# Shaping an antibody Fv against a transcriptional repressor

The starting design is an antibody Fv that sits on a strongly charged patch of a transcriptional repressor from a Phycisphaeraceae bacterium.

Target: MNPEEARALFRSRDLRCTKQREEIYVALAASKSHPTAEELFTQVRSAEPGLSLATVYNTLETLEQCGLVRKLPSVDGKGPCRFDADVSAHVHLALPDGRILDLPRELAEPFLSALGETLRQRVEALTGEVVHRLSLHLTAHAETPPKGDFCASDDDAPASS

Starting design: VH: QVQLQQSGAELARPGASVKLSCKASGYTSIYGYINWVKQRTGQGLEWIGEIAPRSGRTYYNEKFKGKATLTADKSSSTAYMQLSSLTSEDSAVYFCTRDYYGYGYPDIPFAYWGQGTLVTVSA VL: QAVVTQESALTTSPGETVTLTCRSSTGADLKGLDVNWVQEKPDHLFTGLIGGDSYRLPGVPARFSGSLIGDKAALTITGAQTEDEAIYFCALTYDDSFVFGGGTKLTVL

A model of the two together, with the target as the first chain:
Amino acid sequence: MNPEEARALFRSRDLRCTKQREEIYVALAASKSHPTAEELFTQVRSAEPGLSLATVYNTLETLEQCGLVRKLPSVDGKGPCRFDADVSAHVHLALPDGRILDLPRELAEPFLSALGETLRQRVEALTGEVVHRLSLHLTAHAETPPKGDFCASDDDAPASS
Amino acid sequence: QVQLQQSGAELARPGASVKLSCKASGYTSIYGYINWVKQRTGQGLEWIGEIAPRSGRTYYNEKFKGKATLTADKSSSTAYMQLSSLTSEDSAVYFCTRDYYGYGYPDIPFAYWGQGTLVTVSA
Amino acid sequence: QAVVTQESALTTSPGETVTLTCRSSTGADLKGLDVNWVQEKPDHLFTGLIGGDSYRLPGVPARFSGSLIGDKAALTITGAQTEDEAIYFCALTYDDSFVFGGGTKLTVL
């Protein structure tokens, strides 16, 4: 993903295109590991030493709220959330050690094709929202709590600069 | 040519409210923000807040939460700022500003400025 | 909230190179922040000059350039002209919020 592609996405979502947001998003989009906010910060900080962890957290939350980033829950709700800029339909496998993997398309496609386009359209009609992506999360262990309560907060609350 | 035309001067009493307008013309982009900025006589600039006219999404300087309310009317290309519970500290010139959008550029705030609206609060 | 500091006044002469600076009161490194520069001429005539630290707006003379140097943002006017006499504000971008500096009065004698 190049900066102009990121800017077009940001503008379509009424999100201000700043250097920090572009750099964080482009780095996340290039990642194959579904990083935590701290892992992404370490990755981006080497190129941008003035960047703060608070800015990374705030940017990821903003990107998630506008639908450009998916927050992936931790396995048992105790580890930090992971983030994915690939919001296309795919299937995730949550591992006991906290990693989240993408299933290969050969294994994921039967799951995704079983979800009917009619069901997606009914959800859009019911909520008035556009469903940009579908995902399925397979958990290898006990069920985790729903939504934003799936993830531990950071060790310390990051401060704005 | 992006142009921002602001409403005329306001004279108000303490405790009253005023509503300022900012009409934009000459845009080639439907995206972006209108920002509002305060300048007291002989002093610098304070950022008040911004509104995205397309969605109505707003962000405020914490100092102005409860003081300023930003709205927009897409059909008339007009942004509004209401200042409530006026005091003498609210006497200032208020500006609206608009972003620059261009291929190869990030969004650049404070690119285009209105002429300013003087608000005078007298006891 | 951080205070953004600028020189209160600078004097230069036509043809000289002058650099205006902008920094946070906390001394934080400005690298990676979007920094914006605005010119005010008499009777509240405001014009954007530079955004994203170094992106010059269309129509702004090439003698204006922006840069980041350590803990400072800099606006450099290479070959100042008499019409550059104005007040110059910087604004630091923090996500969806902004903090203005106090402004620098540039006099061109």

The prefixes H: and L: mark the binder's heavy and light chains, and unprefixed residues belong to the target. Numbering is sequential along each chain. All structures and changes in binding here are computed, not measured.

The heavy chain covers the helix bearing E4 and R11 and the following loop, where H:R54 pairs with D14. The light chain reaches K19, R21, P49 and N58. Acidic binder residues meet the target's positive charges: H:D107 at R11, H:E50 and H:D99 at R16, L:D53 at K19, and L:D96 at R21.

Each candidate is built on the best design so far, the incumbent, and compared with it.

## H:Y101F + L:Y94M

Effect on affinity, H:Y101F + L:Y94M: none expected. In CDR-H3, H:Y101 rests against R11, while phenylalanine, lacking the hydroxyl, only grazes it. Position L:94 in CDR-L3 has no stable target contact with either side chain. The packing at H:101 seems dispensable, and the starting design stays.

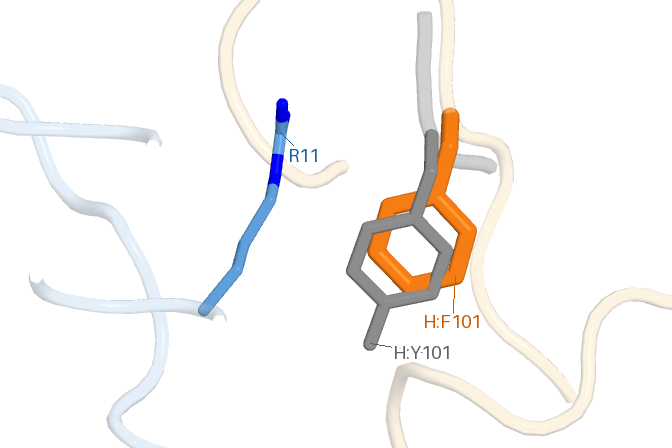
H:Y101F beside R11, with the old side chain gray, the new one orange and target residues blue. The close-ups each come from a single predicted structure, whose polar contacts are dashed; the discussion ignores those that don't recur across predictions.

## H:Y33F + L:K31R

The short version for H:Y33F + L:K31R: likely better binding. In CDR-H1, H:Y33 packs on R16 and hydrogen-bonds to the D14 backbone. Phenylalanine gives up that bond but lies against D14, L15 and R16. In CDR-L1, L:R31 keeps the lysine's contact with P49 and adds a backbone-to-backbone hydrogen bond with G50.

Broader packing may outweigh the lost bond, though either change could be responsible. Both enter the incumbent.

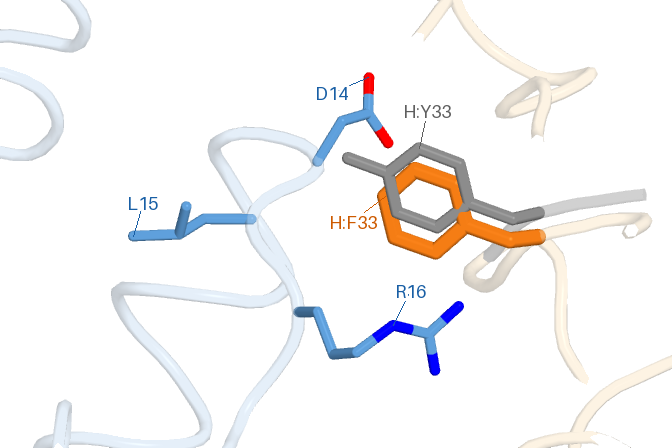
H:Y33F with target residues D14, L15 and R16.

## H:Y103T + L:D34L

In the H:Y103T + L:D34L variant, the binder's predicted hold on the target is weaker. Threonine in CDR-H3 loses the tyrosine's packing on E4. In CDR-L1, L:D34 touches T18 and K19 and hydrogen-bonds to the K19 backbone, whereas leucine retains only T18. A hydrocarbon side chain cannot accept that bond, which may explain part of the loss. Neither change is kept.

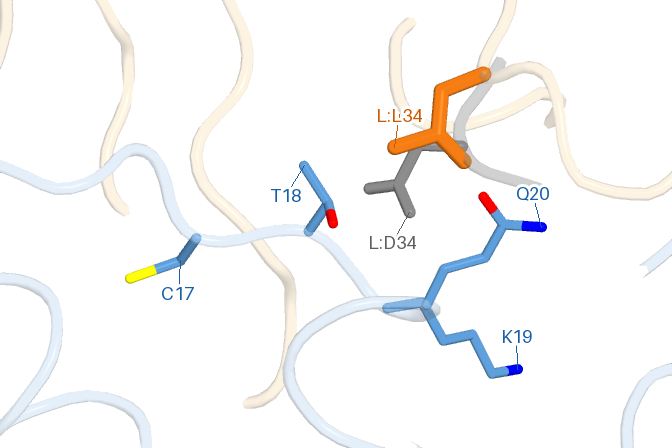
L:D34L with C17, T18, K19 and Q20.

## H:Y101L + L:Y94F + L:D95Q

H:Y101L + L:Y94F + L:D95Q vs. the incumbent in predicted binding: advantage to the variant. H:L101 only brushes R11, and L:F94, like the tyrosine, makes no lasting target contact. In CDR-L3, L:Q95 trades the aspartate's hydrogen bond to N58 for faint contacts with R21, T55 and N58. These contacts do not explain the gain. All three changes carry forward.

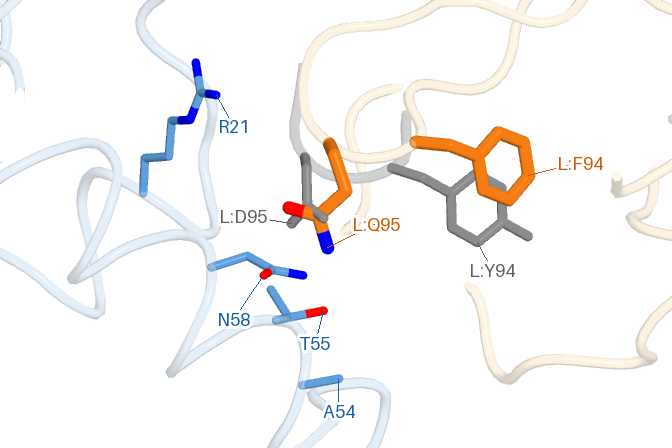
L:D95Q and L:Y94F with R21, A54, T55 and N58.

## L:Q95F + L:F98S

Grafting L:Q95F + L:F98S onto the incumbent is predicted to loosen its grip. L:F95 makes closer contact than the glutamine, packing on N58 and bonding to R21 through its backbone. Further along CDR-L3, however, serine loses the ring's contact with R16. Elsewhere, H:Y103 leaves E4 and H:D107 loses its bond to the C17 backbone.

Aromatic rings pack well against arginine, so uncovering R16 is a plausible cost. The incumbent stays.

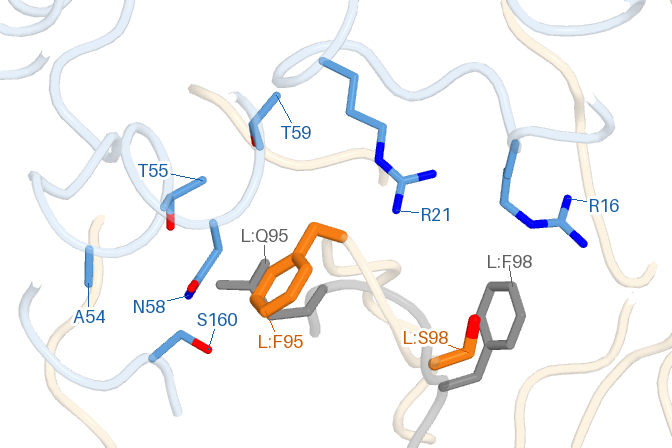
L:Q95F and L:F98S with R16, R21, A54, T55, N58, T59 and S160.

## H:F33N + H:A52G + L:L33Q

Expected effect on affinity, H:F33N + H:A52G + L:L33Q: strongly detrimental. H:N33 touches D14 and bonds to its backbone, but abandons R16. Glycine at H:52 in CDR-H2 removes the methyl group that rested on D14. Position L:33 swaps a glancing contact with Q20 for one with T55.

The binder shifts, gaining backbone hydrogen bonds but losing the H:R54–D14 salt bridge and its contacts with E4. Smaller side chains may leave the D14–R16 loop poorly supported. The candidate is dropped.

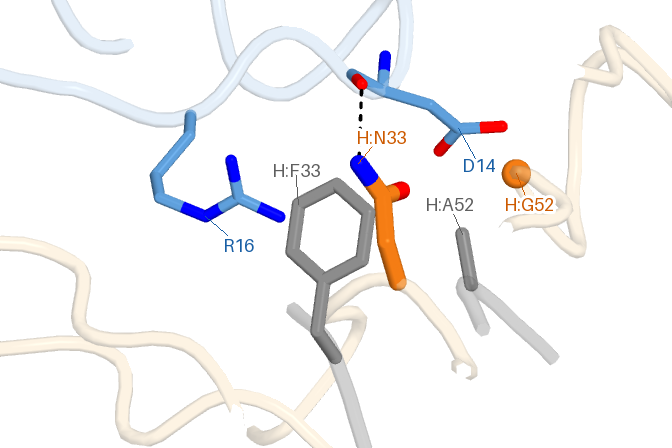
H:F33N and H:A52G with D14 and R16.

## H:Y103W + H:Y105V + L:D34L

The short version for H:Y103W + H:Y105V + L:D34L: likely worse binding. Tryptophan preserves packing on E4, and valine preserves the backbone bond from H:105 to R11. L:L34 again loses K19. L:G32 gains a bond to Q20, but contacts with R7, P49 and G50 disappear.

This second setback involving L:D34L casts suspicion on the leucine, although it is never tested alone. Nothing carries forward.

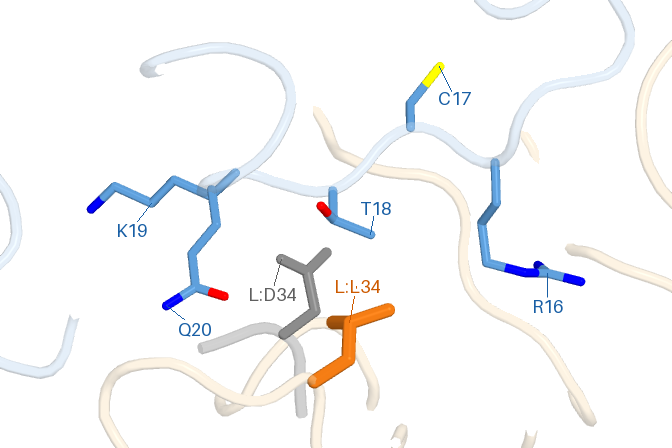
L:D34L with R16, C17, T18, K19 and Q20.

## H:E50K + L:D53F

In the H:E50K + L:D53F variant, the modelled hold on the target is much weaker. Lysine in CDR-H2 replaces a salt bridge to R16 with a like charge that hardly touches it. Phenylalanine in CDR-L2 gives up the salt bridge to K19.

R16 also loses H:D99, turning instead to L:D34, L:T93 and the H:D107 backbone. These substitutes apparently cannot make up for the broken charge pairs, and the incumbent stands.

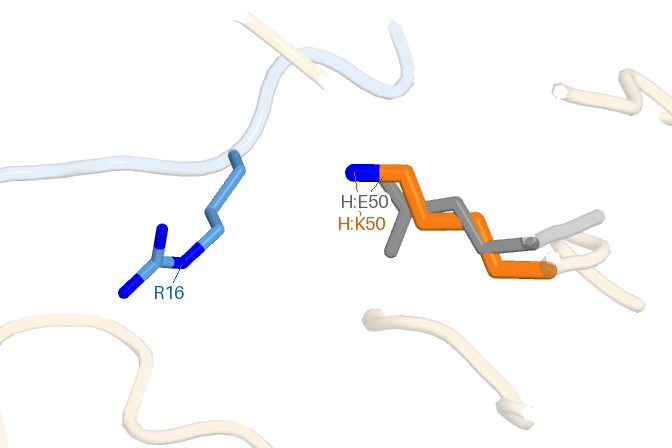
H:E50K beside R16.

## H:R57L + H:D107S + L:D34R

H:R57L + H:D107S + L:D34R vs. the incumbent in predicted binding: a large advantage to the incumbent. The variant has no reliable pose, so only the old contacts can guide us. H:R57 in CDR-H2 bonds to the R13 backbone, H:D107 in CDR-H3 pairs with R11 and holds C17, and L:D34 holds T18 and K19. Removing acids and placing arginine near K19 probably suits this positive surface badly. All three changes are discarded.

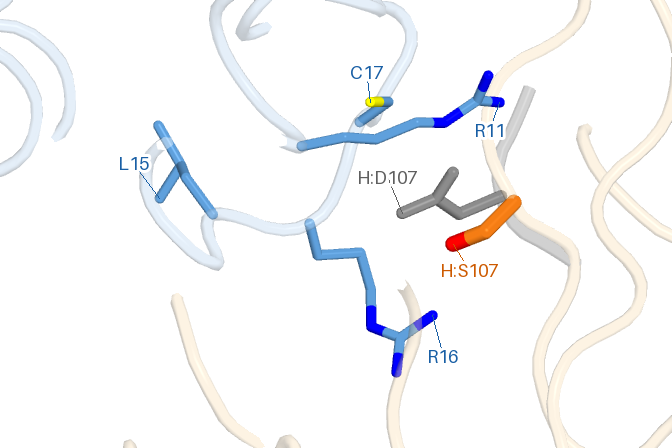
H:D107S, laid onto the incumbent's pose, with R11, L15, R16 and C17.

## H:P106G + L:R31K

Grafting H:P106G + L:R31K onto the incumbent is expected to loosen its grip. In CDR-H3, proline skims R7, R11 and C17, and glycine skims only the arginines. The restored lysine at L:31 merely brushes A47, E48 and P49, where arginine packs on P49.

Despite new packing on L15 and Q20, CDR-H3 loses contacts with E4 and R11. Glycine may make the loop too flexible, but the lysine could also contribute. Neither is retained.

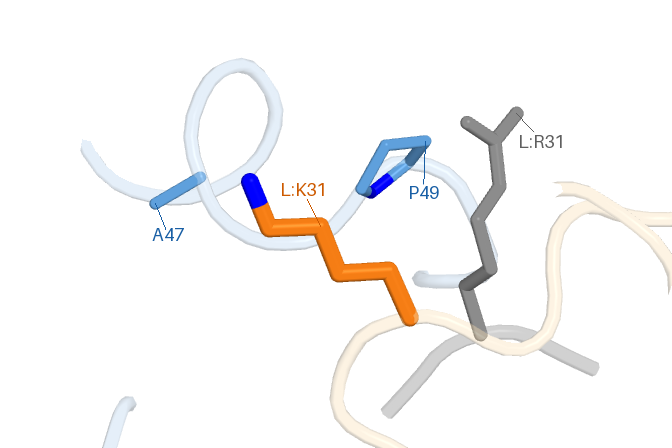
L:R31K with A47 and P49.

## H:I30T + H:Y103P + H:P106N

Effect on affinity, H:I30T + H:Y103P + H:P106N: none expected. Position H:30 in CDR-H1 has no stable target contact before or after. H:P103 loses E4, and H:N106 grazes only R7. Meanwhile, H:Y31 gains contacts with D14 and L15, perhaps compensating. Neither the ring at H:103 nor the proline at H:106 appears essential. The incumbent remains.

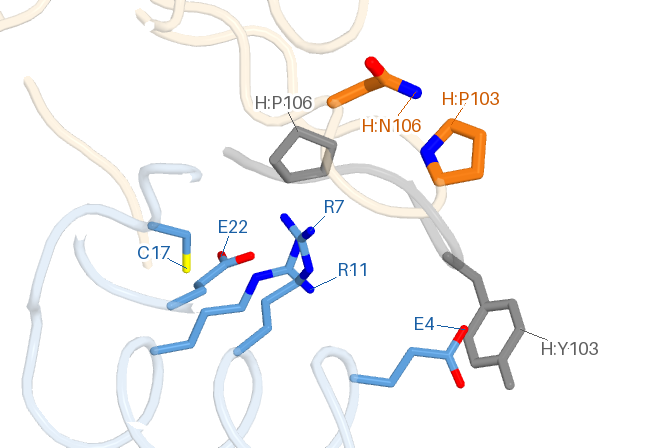
H:P106N and H:Y103P with E4, R7, R11, C17 and E22.

## H:P106L + L:A28V

The short version for H:P106L + L:A28V: likely better binding. Leucine only skims R7 and R11, losing proline's faint touch on C17, and L:28 in CDR-L1 forms no persistent target contact either way. The neighbors change more: H:Y105 now packs on E4 and R7, and H:F33 on L15.

CDR-H3 sheds the same E4 and R11 contacts as it does with glycine at H:106, so the new H:Y105 packing may be the difference. The valine's share is unknown. Both changes join the incumbent.

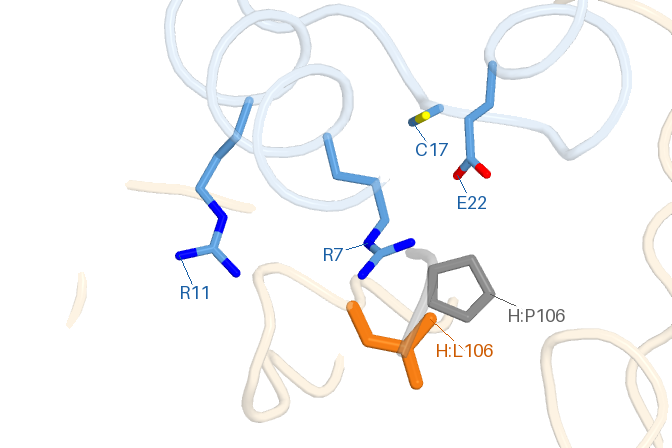
H:P106L with R7, R11, C17 and E22.

## H:Y31F + H:Y59P + L:D96P

In the H:Y31F + H:Y59P + L:D96P variant, the predicted hold is far weaker, and the binder cannot be placed with confidence. In the incumbent, H:Y31 rests on R11, H:Y59 in CDR-H2 bonds to the D14 backbone, and L:D96 in CDR-L3 pairs with R21. Proline can reproduce neither polar interaction and may distort both loops. The effect of H:Y31F cannot be separated out, and none is kept.

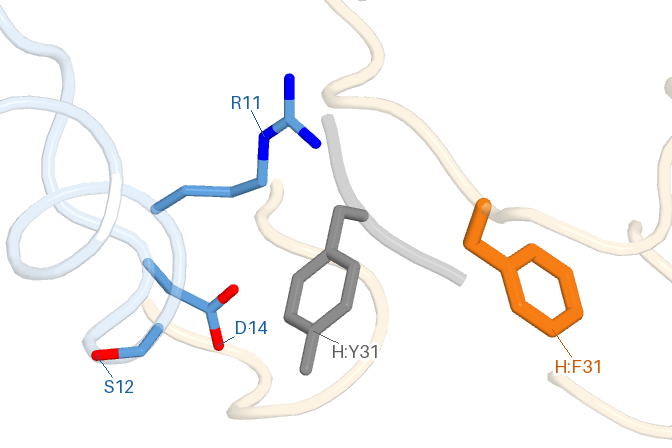
H:Y31F, laid onto the incumbent's pose, with R11, S12 and D14.

## H:Y59S + L:D53N + L:F98Y

H:Y59S + L:D53N + L:F98Y vs. the incumbent in predicted binding: advantage to the incumbent. The short serine loses the bond to the D14 backbone, which H:R57 picks up while releasing R13. Asparagine resembles aspartate in shape but lacks its charge, and the K19 salt bridge disappears. L:Y98 keeps its packing on R16 and adds a hydrogen bond, while H:P109 loses contact there. The losses seem to outweigh the new bonds, and the candidate is set aside.

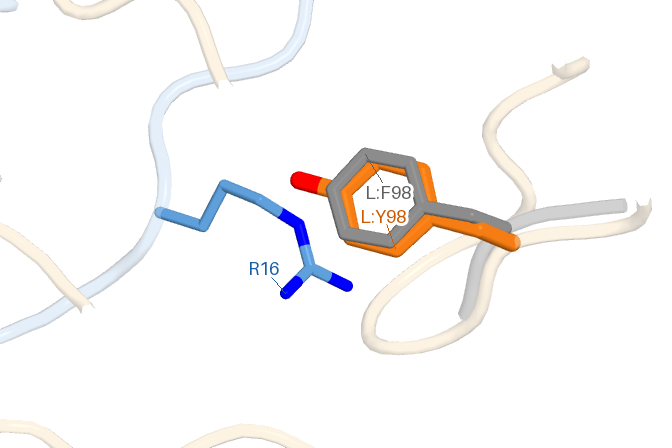
L:F98Y beside R16.

## What this target wants

The best design carries H:Y33F + H:Y101L + H:P106L + L:A28V + L:K31R + L:Y94F + L:D95Q. It is predicted to bind far better than the start, with moderate confidence in the modelled interface.

Final design: VH: QVQLQQSGAELARPGASVKLSCKASGYTSIYGFINWVKQRTGQGLEWIGEIAPRSGRTYYNEKFKGKATLTADKSSSTAYMQLSSLTSEDSAVYFCTRDYLGYGYLDIPFAYWGQGTLVTVSA VL: QAVVTQESALTTSPGETVTLTCRSSTGVDLRGLDVNWVQEKPDHLFTGLIGGDSYRLPGVPARFSGSLIGDKAALTITGAQTEDEAIYFCALTFQDSFVFGGGTKLTVL

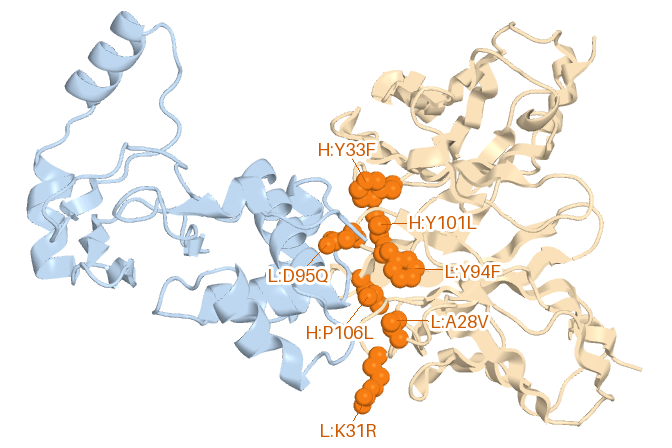
The whole final complex, with the target pale blue, the binder pale orange and side chains that differ from the start as orange spheres.

The predictions favor acids facing the target's positive charges: H:E50 and H:D99 at R16, H:D107 at R11, L:D53 at K19, and L:D96 at R21. They also favor aspartate at L:34, where it bonds to the K19 backbone.

Around the D14–R16 loop, the favored arrangement combines packing from H:F33, H:A52 and L:F98 with polar contacts from H:R54, H:S55, H:R57 and H:Y59. Aromatic rings at H:31 and H:105 cover the helix bearing R11. Positions H:101, H:103, H:106, L:94 and L:95 look more open to variation.

Because changes always come in groups, individual preferences remain inferences. Still, the predictions argue against neutralizing or reversing the anchoring acids, shrinking the side chains around D14 and R16, or putting proline where a polar side chain holds the target.